The target is a dienelactone hydrolase domain-containing protein from Ferrimonas.

Target sequence: MSTHWLITDIWGQHATLDPFLRRLEAIAPDWQVLDPYSGQRFAFEDETQAYQYFLHRCSKATYQQKLEAVLEQAQQPLTLLACSAGANALWPLLDGPLASKIRKAVLVYGSTIPEQPITPRCDTALLLCRGDNGVTGHQERLAQHSTLLLSDAPHGFLNPRAPGYHPDAAAEAEAWLQQQLTR

Starting minibinder sequence: MRIAIVLAENADGELRLFEFPDAEAARRFIEENRDRYRFPENEPYEVRPSLAEVNFARFKGEI

The two are predicted to dock like this:
């Protein structure tokens, strides 16, 4: 069982994920992927369609339950990279008993994080968008218990399918993510 | 205002969503196209597009 997991955003295993996973292979040779759609690949026309389907097929609560199952089955502590909807699913688990299954959690622009106060019980790094609601208002608290990086890029900037995609900011962020995922 | 959405799978296994003005139009599409697509859910589902846009903006942290 792989010790490195990517917990995807609402796009799931969209074709643009393949190059991203290849870059993550510099850290570990066989990343496992958790997505909201049981590995099925979708040709979403835009992110609104993807979000509507995420709510129909999965939801935050179901995605959290899928992630709990991964953690419960883990035979050794996991390194997790979680993006957007995946980050929202992971965040509340970091303050509970399943945190003992986590070696490192790296969470990217989960919109529920700023206003959901927890104290992570595992090594946690957050990459958040400065312009997202609640981020700057809670940054002191978030930095107290997590490694925190703020980006000026908009929500979704890592994913080429998202309208906020920013290739230069994505490259800078990915360098930071690789540092966090190798510590 | 609600619209109806149909999940369809093409021969290559790629999933796509089709939108219709109501569930009856969506069901006709399913029945008329069973030779072109698989329909894993076999029924349409409904959404309210304007509400979904507001909820998605909140999901992204824009509002």
């Amino acid at each position: 069982m792989s010790t490195h997991w990517l917990i995807t955003d609402i796009w799931g295993q969209h074709a643009t994920l393949d190059p991203f996973l290849r870059r993550l292979e510099a850290i570990a040779p066989d990343w496992q992927v958790l997505d909201p759609y049981s590995g099925q690949r979708f040709a979403f026309e835009d992110e609104t369609q993807a979000y509507q389907y995420f709510l129909h097929r999965c939801s935050k609560a179901t995605y959290q339950q899928k992630l709990e199952a991964v953690l419960e089955q883990a035979q050794q502590p996991l390194t997790l990279l979680a993006c957007s909807a995946g980050a929202n699913a992971l965040w509340p688990l970091l303050d509970g008993p399943l945190a003992s299954k986590i070696r490192k959690a790296v969470l990217v622009y989960g919109s529920t994080i700023p206003e959901q106060p927890i104290t992570p019980r595992c090594d946690t790094a957050l990459l958040l968008c400065r312009g997202d609601n609640g981020v700057t208002g809670h940054q002191e608290r978030l930095a107290q218990h997590s490694t925190l990086l703020l980006s000026d890029a908009p929500h979704g900037f890592l994913n080429p399918r998202a309208p906020g995609y920013h290739p230069d900011a994505a490259a800078e962020a990915e360098a930071w993510l690789q540092q966090q995922l190798t510590r | 205002m609600r619209i109806a959405i149909v999940l369809a799978e093409n021969a290559d296994g790629e999933l796509r969503l089709f939108e219709f003005p109501d569930a009856e139009a969506a069901r006709r599409f399913i029945e008329e196209n069973r030779d072109r697509y698989r329909f894993p859910e076999n029924e349409p589902y409904e959404v309210r597009p304007s509400l979904a846009e507001v909820n998605f903006a909140r999901f992204k942290g824009e509002i």

All structures and binding outcomes described here are computed predictions, and none has been measured.

## Step 1: Asn55Ala

Q: The starting design is the first parent. What does Asn55Ala, in the binder's second helix, do to it?

A: The change is predicted to boost binding, and the variant becomes the parent. Asn55 only grazes target Tyr51, whereas Ala55 packs against it and makes a backbone hydrogen bond with it. A small, helix-favoring side chain probably lets the helix settle against the ring. Elsewhere, binder Arg58 gains a backbone hydrogen bond to target Ser111, while binder Glu41 and Val47 lose touch with target His56 and Gln52, respectively.

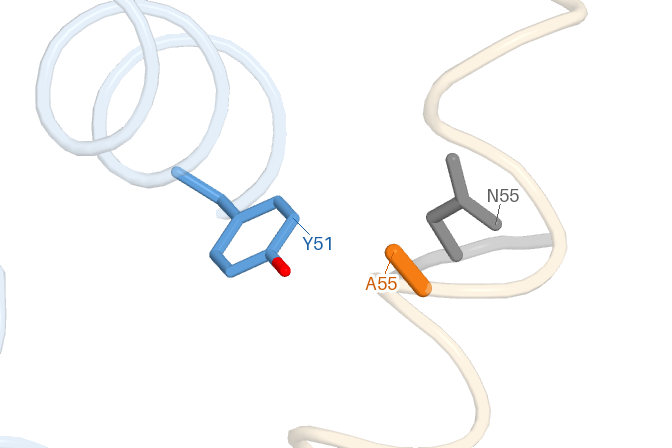
Asn55Ala beside target Tyr51, with the old side chain in gray, the new one in orange and the target in blue. Dashes in these pictures mark polar contacts in a single prediction; some don't hold up in repeat predictions, and the text doesn't count them.

## Step 2: Tyr45Glu

Q: How does Tyr45Glu, in the binder's third strand, compare with the parent?

A: It underperforms badly in silico and is dropped. Tyr45 rests against target Tyr53 and His56, and with glutamate there the binder cannot be placed reliably. A charged carboxylate is likely a poor substitute for a broad ring against these aromatic neighbors.

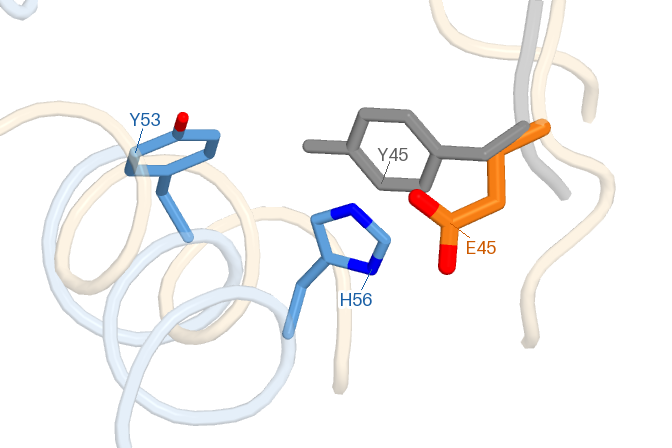
Tyr45Glu laid onto the parent's pose, with target Tyr53 and His56.

## Step 3: Ile5Leu

Q: Ile5Leu exchanges one isomer for another in the binder's first strand. What follows?

A: Predicted affinity is lower, so Ile5 stays. Neither residue makes lasting contact with the target, and binder Glu19 even gains a hydrogen bond to target Gln49. The contacts do not explain the decline.

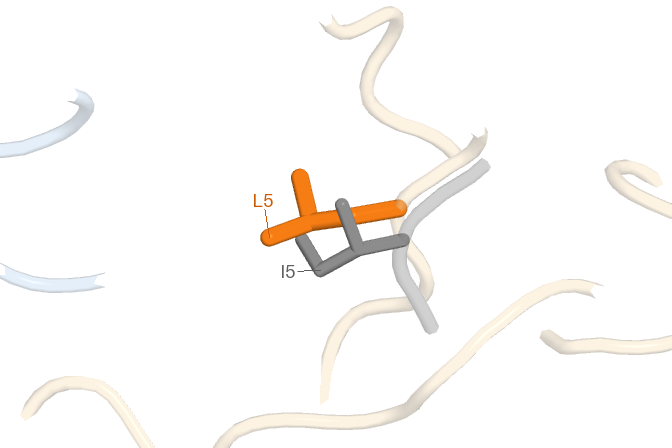
Ile5Leu, with no target residue near enough to show.

## Step 4: Leu17Val

Q: What is the effect of Leu17Val, in the binder's second strand?

A: It is predicted to diminish binding sharply and is not kept. Leu17 nestles against target Phe44, Gln49 and Tyr53, with a backbone hydrogen bond to Gln49. The valine variant has no dependable bound model. Valine is also hydrophobic, but it may be too short to fill this largely aromatic patch.

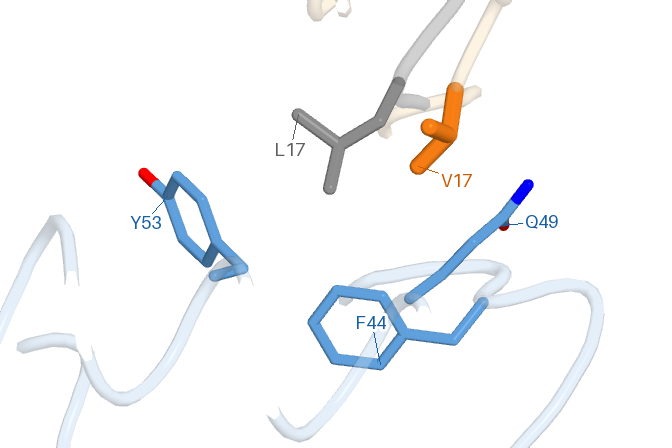
Leu17Val among target Phe44, Gln49 and Tyr53.

## Step 5: Pro49Asn

Q: Pro49Asn alters the beginning of the binder's second helix. How does it fare?

A: The change is predicted to be harmful, and the parent stands. Proline and asparagine both merely brush target Gln52, so the contacts offer no clear cause. Proline's rigidity may help set up the start of the helix.

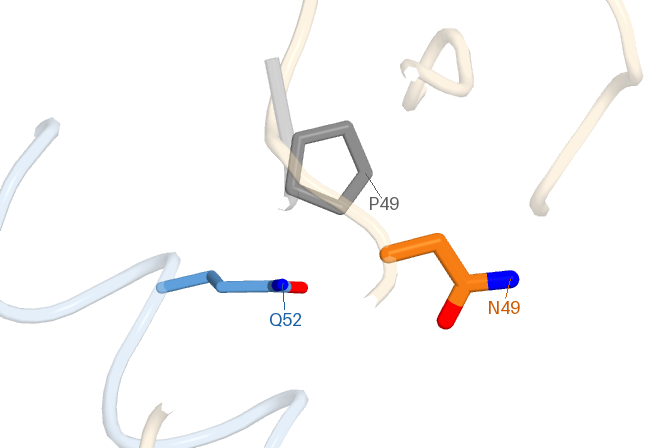
Pro49Asn next to target Gln52.

## Step 6: Leu15Ile

Q: Leu15Ile moves a side-chain branch in the binder's second strand. What is the result?

A: Predicted affinity is much higher, and the new parent carries both Ile15 and Ala55. Like leucine, isoleucine packs against target Gln40 and Phe42 while its backbone pairs with that of target Arg41 and Ala43.

The gains appear nearby: binder Leu7 packs against target Tyr53, binder Leu17 reaches target Phe42, and binder Glu19 hydrogen-bonds to target Gln49. Isoleucine branches at the beta carbon, which favors an extended backbone, so it may steady the strand while retaining leucine's bulk.

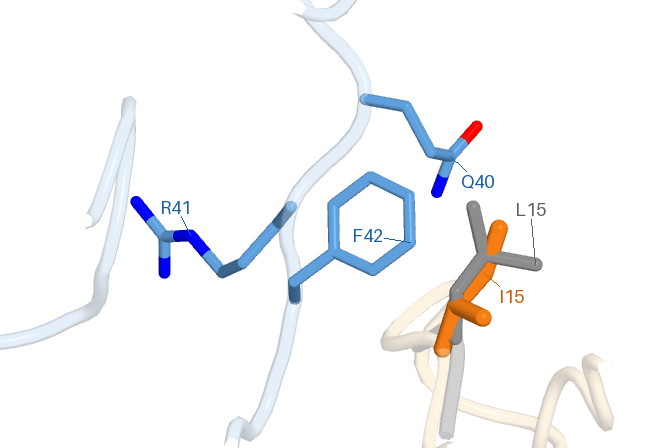
Leu15Ile with target Gln40, Arg41 and Phe42.

## Step 7: Ala55Trp

Q: What happens when Ala55Trp puts a large aromatic group on the binder's second helix?

A: The variant underperforms the parent by a wide margin in silico, so Ala55 remains. Tryptophan keeps alanine's packing and backbone hydrogen bond with target Tyr51, but binder Lys60 stops packing against target Glu47. Since alanine also beats asparagine, this position seems to suit a small side chain.

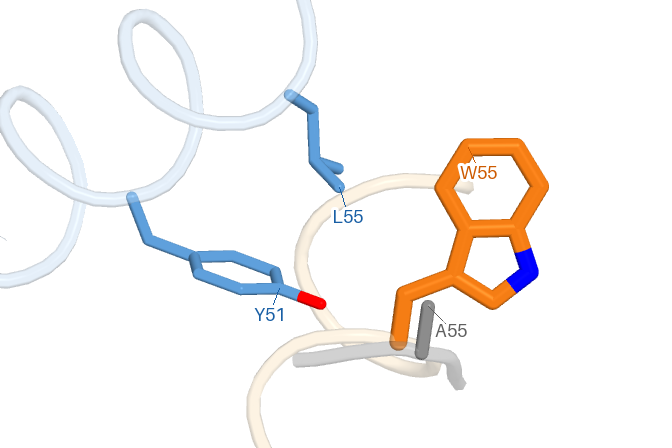
Ala55Trp near target Tyr51 and Leu55.

## Step 8: Tyr45Gln

Q: Tyr45Gln places a neutral amide on the binder's third strand. How does that compare?

A: It is predicted to be very harmful and is discarded. As with glutamate, no trustworthy pose emerges once the tyrosine lying against target Tyr53 and His56 is gone. Negative charge alone therefore cannot explain both results, and loss of the ring is the likelier common cause.

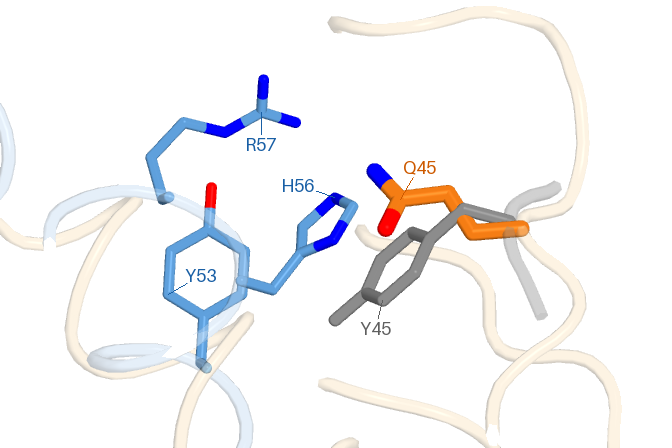
Tyr45Gln overlaid on the parent's pose, with target Tyr53, His56 and Arg57.

## Step 9: Ile63Tyr

Q: What does Ile63Tyr do in the loop at the binder's C-terminus?

A: Predicted affinity is far lower, and Ile63 is retained. Isoleucine makes a backbone hydrogen bond to target Asn133. Tyrosine instead packs against target Ile10, Glu47 and Tyr51, with a hydrogen bond to Glu47 and a backbone hydrogen bond to target Ser84.

The binder shifts, and its Arg16 gains a salt bridge to target Glu45, but its Ala55 and Phe56 lose target Tyr51 and Thr48, respectively. The new ring appears to compete with the second helix for the same surface.

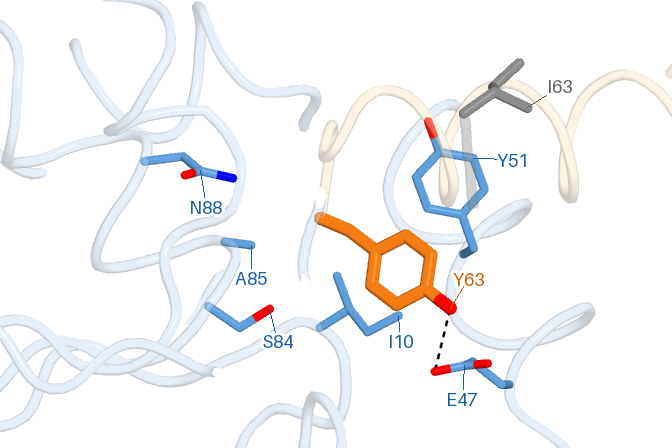
Ile63Tyr with the parent laid onto the new pose, showing target Ile10, Glu47, Tyr51 and Ser84.

## Step 10: Pro49Ala

Q: How does the binder respond to Pro49Ala, at the start of its second helix?

A: It underperforms in silico, so proline is kept. Alanine, like proline, only skims target Gln52. With both a polar and a small nonpolar replacement falling short, proline's value plausibly lies in shaping the backbone.

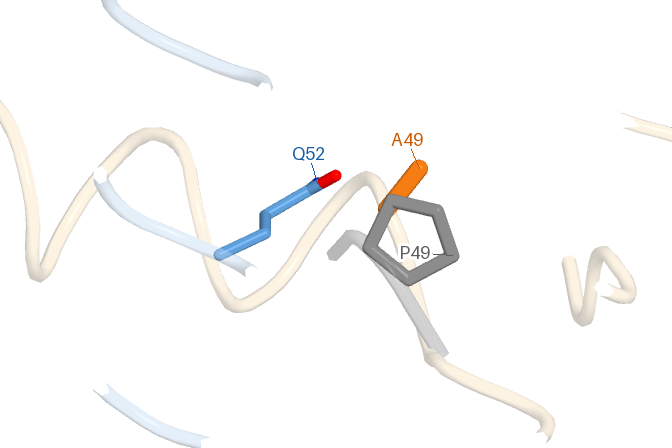
Pro49Ala beside target Gln52.

## Step 11: Gly61Lys

Q: Gly61Lys adds a long, positive side chain to the binder's terminal loop. What is the outcome?

A: The change is predicted to diminish binding and is set aside. Gly61 pairs backbone to backbone with target Asn133, whereas Lys61 makes a backbone hydrogen bond to target Ser111 in an altered pose.

Binder Arg16, Ala52 and Glu62 pick up contacts with target Glu45, Gln52 and Asn88, respectively, but binder Ala55 leaves target Tyr51 and binder Glu19 loses its bond to target Gln49. Glycine may permit a loop shape that lysine adopts less easily.

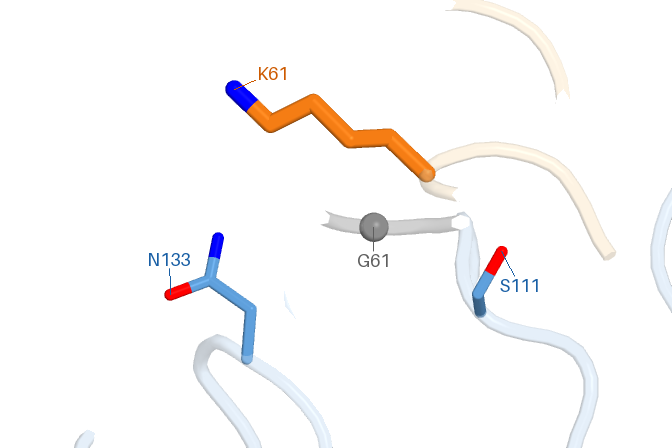
Gly61Lys with the parent superimposed on the new pose, alongside target Ser111 and Asn133.

## Step 12: Arg16Leu

Q: What comes of Arg16Leu, which removes a charge from the binder's second strand?

A: It is predicted to be harmless but brings no clear gain, so the parent keeps Arg16. Either side chain has only glancing contact with target Ala43, which may explain the tolerance. The hydrogen bond from binder Glu19 to target Gln49 disappears, suggesting that it is dispensable.

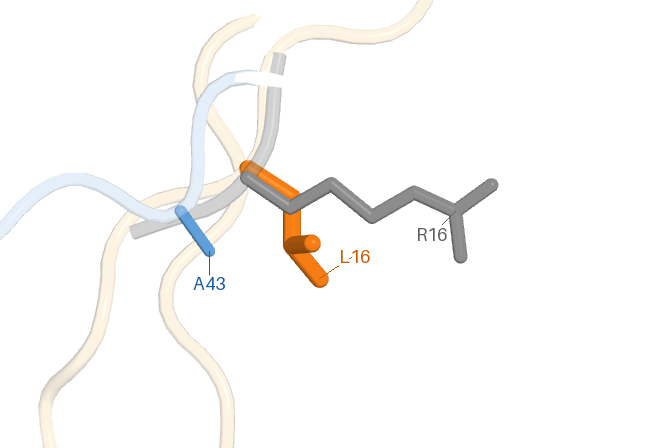
Arg16Leu near target Ala43.

## Step 13: Leu17Val with Ile15

Q: The binder's second strand now carries Ile15. How does Leu17Val fare in this setting?

A: Predicted affinity is again much lower, and leucine stays. In this parent, Leu17 touches target Phe42 as well as Phe44, Gln49 and Tyr53. Valine once more leaves the binding mode uncertain, so Ile15 apparently cannot make up for the shorter reach.

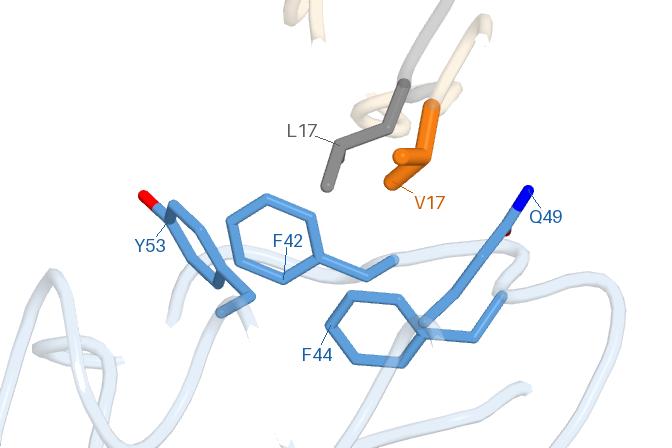
Leu17Val among target Phe42, Phe44, Gln49 and Tyr53.

## Step 14: Phe59Ile

Q: Phe59Ile trades an aromatic side chain for an aliphatic one in the binder's second helix. What does that do?

A: The trade is predicted to diminish binding greatly and is not adopted. Phe59 sits against target Ile10, Tyr51 and Ala85 and makes a backbone hydrogen bond to target Ser111, while Ile59 holds no consistent contact.

The pose rearranges: binder Val54 and Arg58 meet target Glu47, and binder Ala57 meets target Tyr51, as binder Phe56 and Ala55 lose those respective partners. The phenyl ring probably anchors the helix in its orientation.

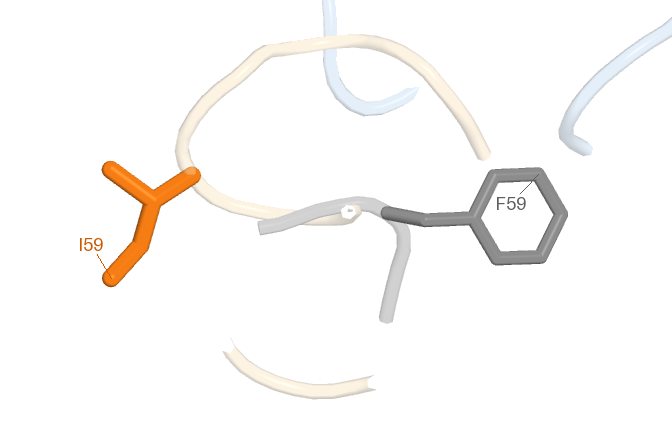
Phe59Ile with the parent laid onto the new pose and no target residue close enough to draw.

## Step 15: Arg48Tyr

Q: What is the effect of Arg48Tyr, in the binder loop leading into the second helix?

A: In silico, the variant underperforms severely, leaving the parent in place. Neither residue has a stable contact with the target, yet binder Ala55 loses its hold on target Tyr51, and binder Arg58 loses its backbone hydrogen bond to target Ser111. The effect looks indirect, perhaps arising from how the loop positions the helix.

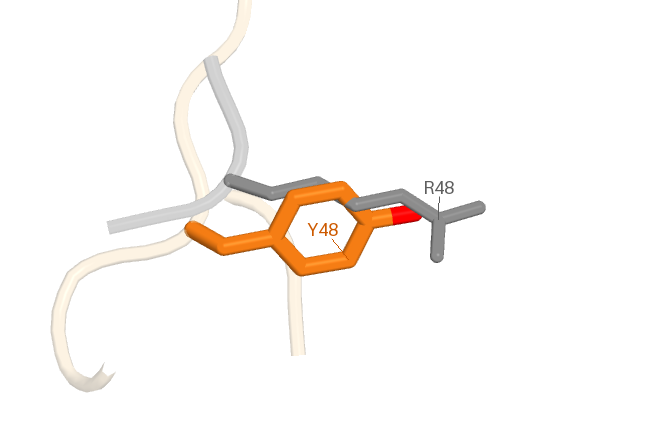
Arg48Tyr, with no target residue within drawing range.

## Step 16: Ile15Val

Q: Ile15Val removes one carbon from a side chain on the binder's second strand. How does it compare?

A: It is predicted to be highly harmful, so Ile15 is kept. Isoleucine lies against target Gln40 and Phe42 and pairs with the backbone of target Arg41 and Ala43, but the valine variant cannot be positioned with confidence. Both residues are beta-branched, so branching alone does not account for isoleucine's advantage. The position seems to need its length too.

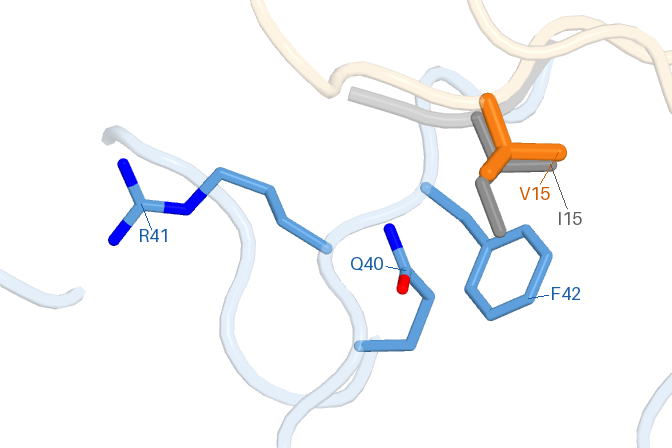
Ile15Val with target Gln40, Arg41 and Phe42.

## Step 17: Glu14Asp

Q: What happens when Glu14Asp shortens an acidic side chain on the binder's second strand?

A: Predicted affinity is lower, and glutamate remains. Glu14 packs against target Arg41 and Ala43. Aspartate keeps the Arg41 packing and adds a salt bridge to it, but no longer touches Ala43. The new charge pair may be worth less than the packing of the longer chain.

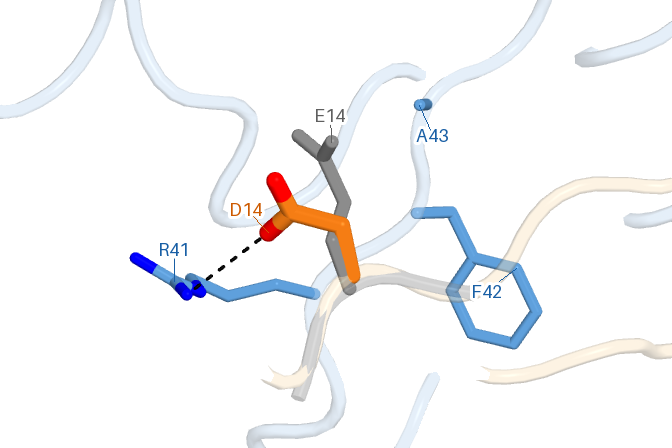
Glu14Asp beside target Arg41, Phe42 and Ala43.

## Step 18: Leu17Tyr

Q: Leu17Tyr brings an aromatic ring to the binder's second strand. What is the result?

A: The change is predicted to diminish binding steeply and is rejected. Leu17 fits among target Phe42, Phe44, Gln49 and Tyr53, whereas tyrosine yields no reliable model of the complex. Taken with the valine results, this suggests a site that is selective for size and shape, with tyrosine too bulky or too polar.

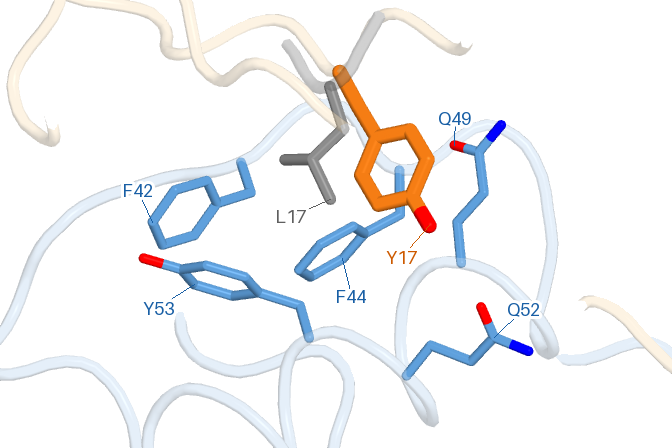
Leu17Tyr among target Phe42, Phe44, Gln49, Gln52 and Tyr53.

## The best design and what the target wants

The best design comes from step 6. It combines Leu15Ile with Asn55Ala and far outperforms the starting design in silico, with a confidently predicted interface.

Final sequence: MRIAIVLAENADGEIRLFEFPDAEAARRFIEENRDRYRFPENEPYEVRPSLAEVAFARFKGEI

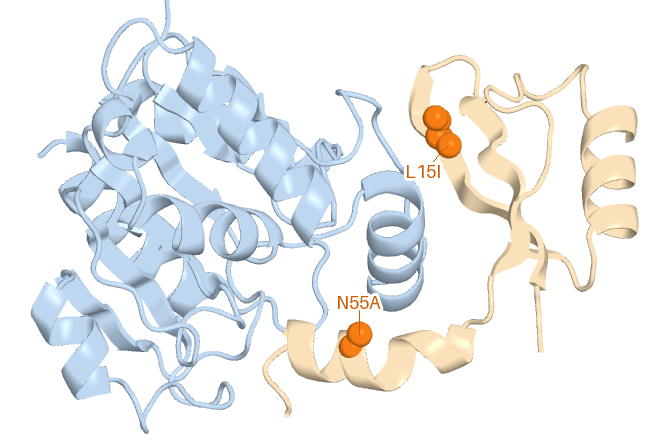
The whole final complex, with the target in pale blue, the binder in pale orange and the changed side chains, Ile15 and Ala55, as orange spheres.

The predictions favor a binder that grips with both its strands and its second helix. The second strand pairs with the backbone of target Arg41 and Ala43, and isoleucine is the best residue tried at binder position 15, against target Gln40 and Phe42. Binder position 17 favors leucine for the patch formed by target Phe42, Phe44, Gln49 and Tyr53. Binder position 45 favors tyrosine's ring against target Tyr53 and His56, and position 14 favors glutamate over aspartate.

On the helix, the models prefer a small alanine at binder position 55, against target Tyr51, and phenylalanine at 59, against target Ile10, Tyr51 and Ala85. Binder Leu7, Phe56 and Lys60 also line the interface, though no step tests them. In the binder's tail, Gly61 and Ile63 are favored, both making backbone hydrogen bonds to target Asn133.

The predictions argue against shortening binder residues 15 or 17, adding bulk at 17, 55, 61 or 63, and removing the rings at 45 or 59. They also favor keeping binder Ile5, Arg48 and Pro49 despite their scant contact with the target, while position 16 tolerates leucine. New contacts alone do not ensure higher predicted affinity, and every variant that separates binder residue 55 from target Tyr51 underperforms in silico, whatever it gains elsewhere.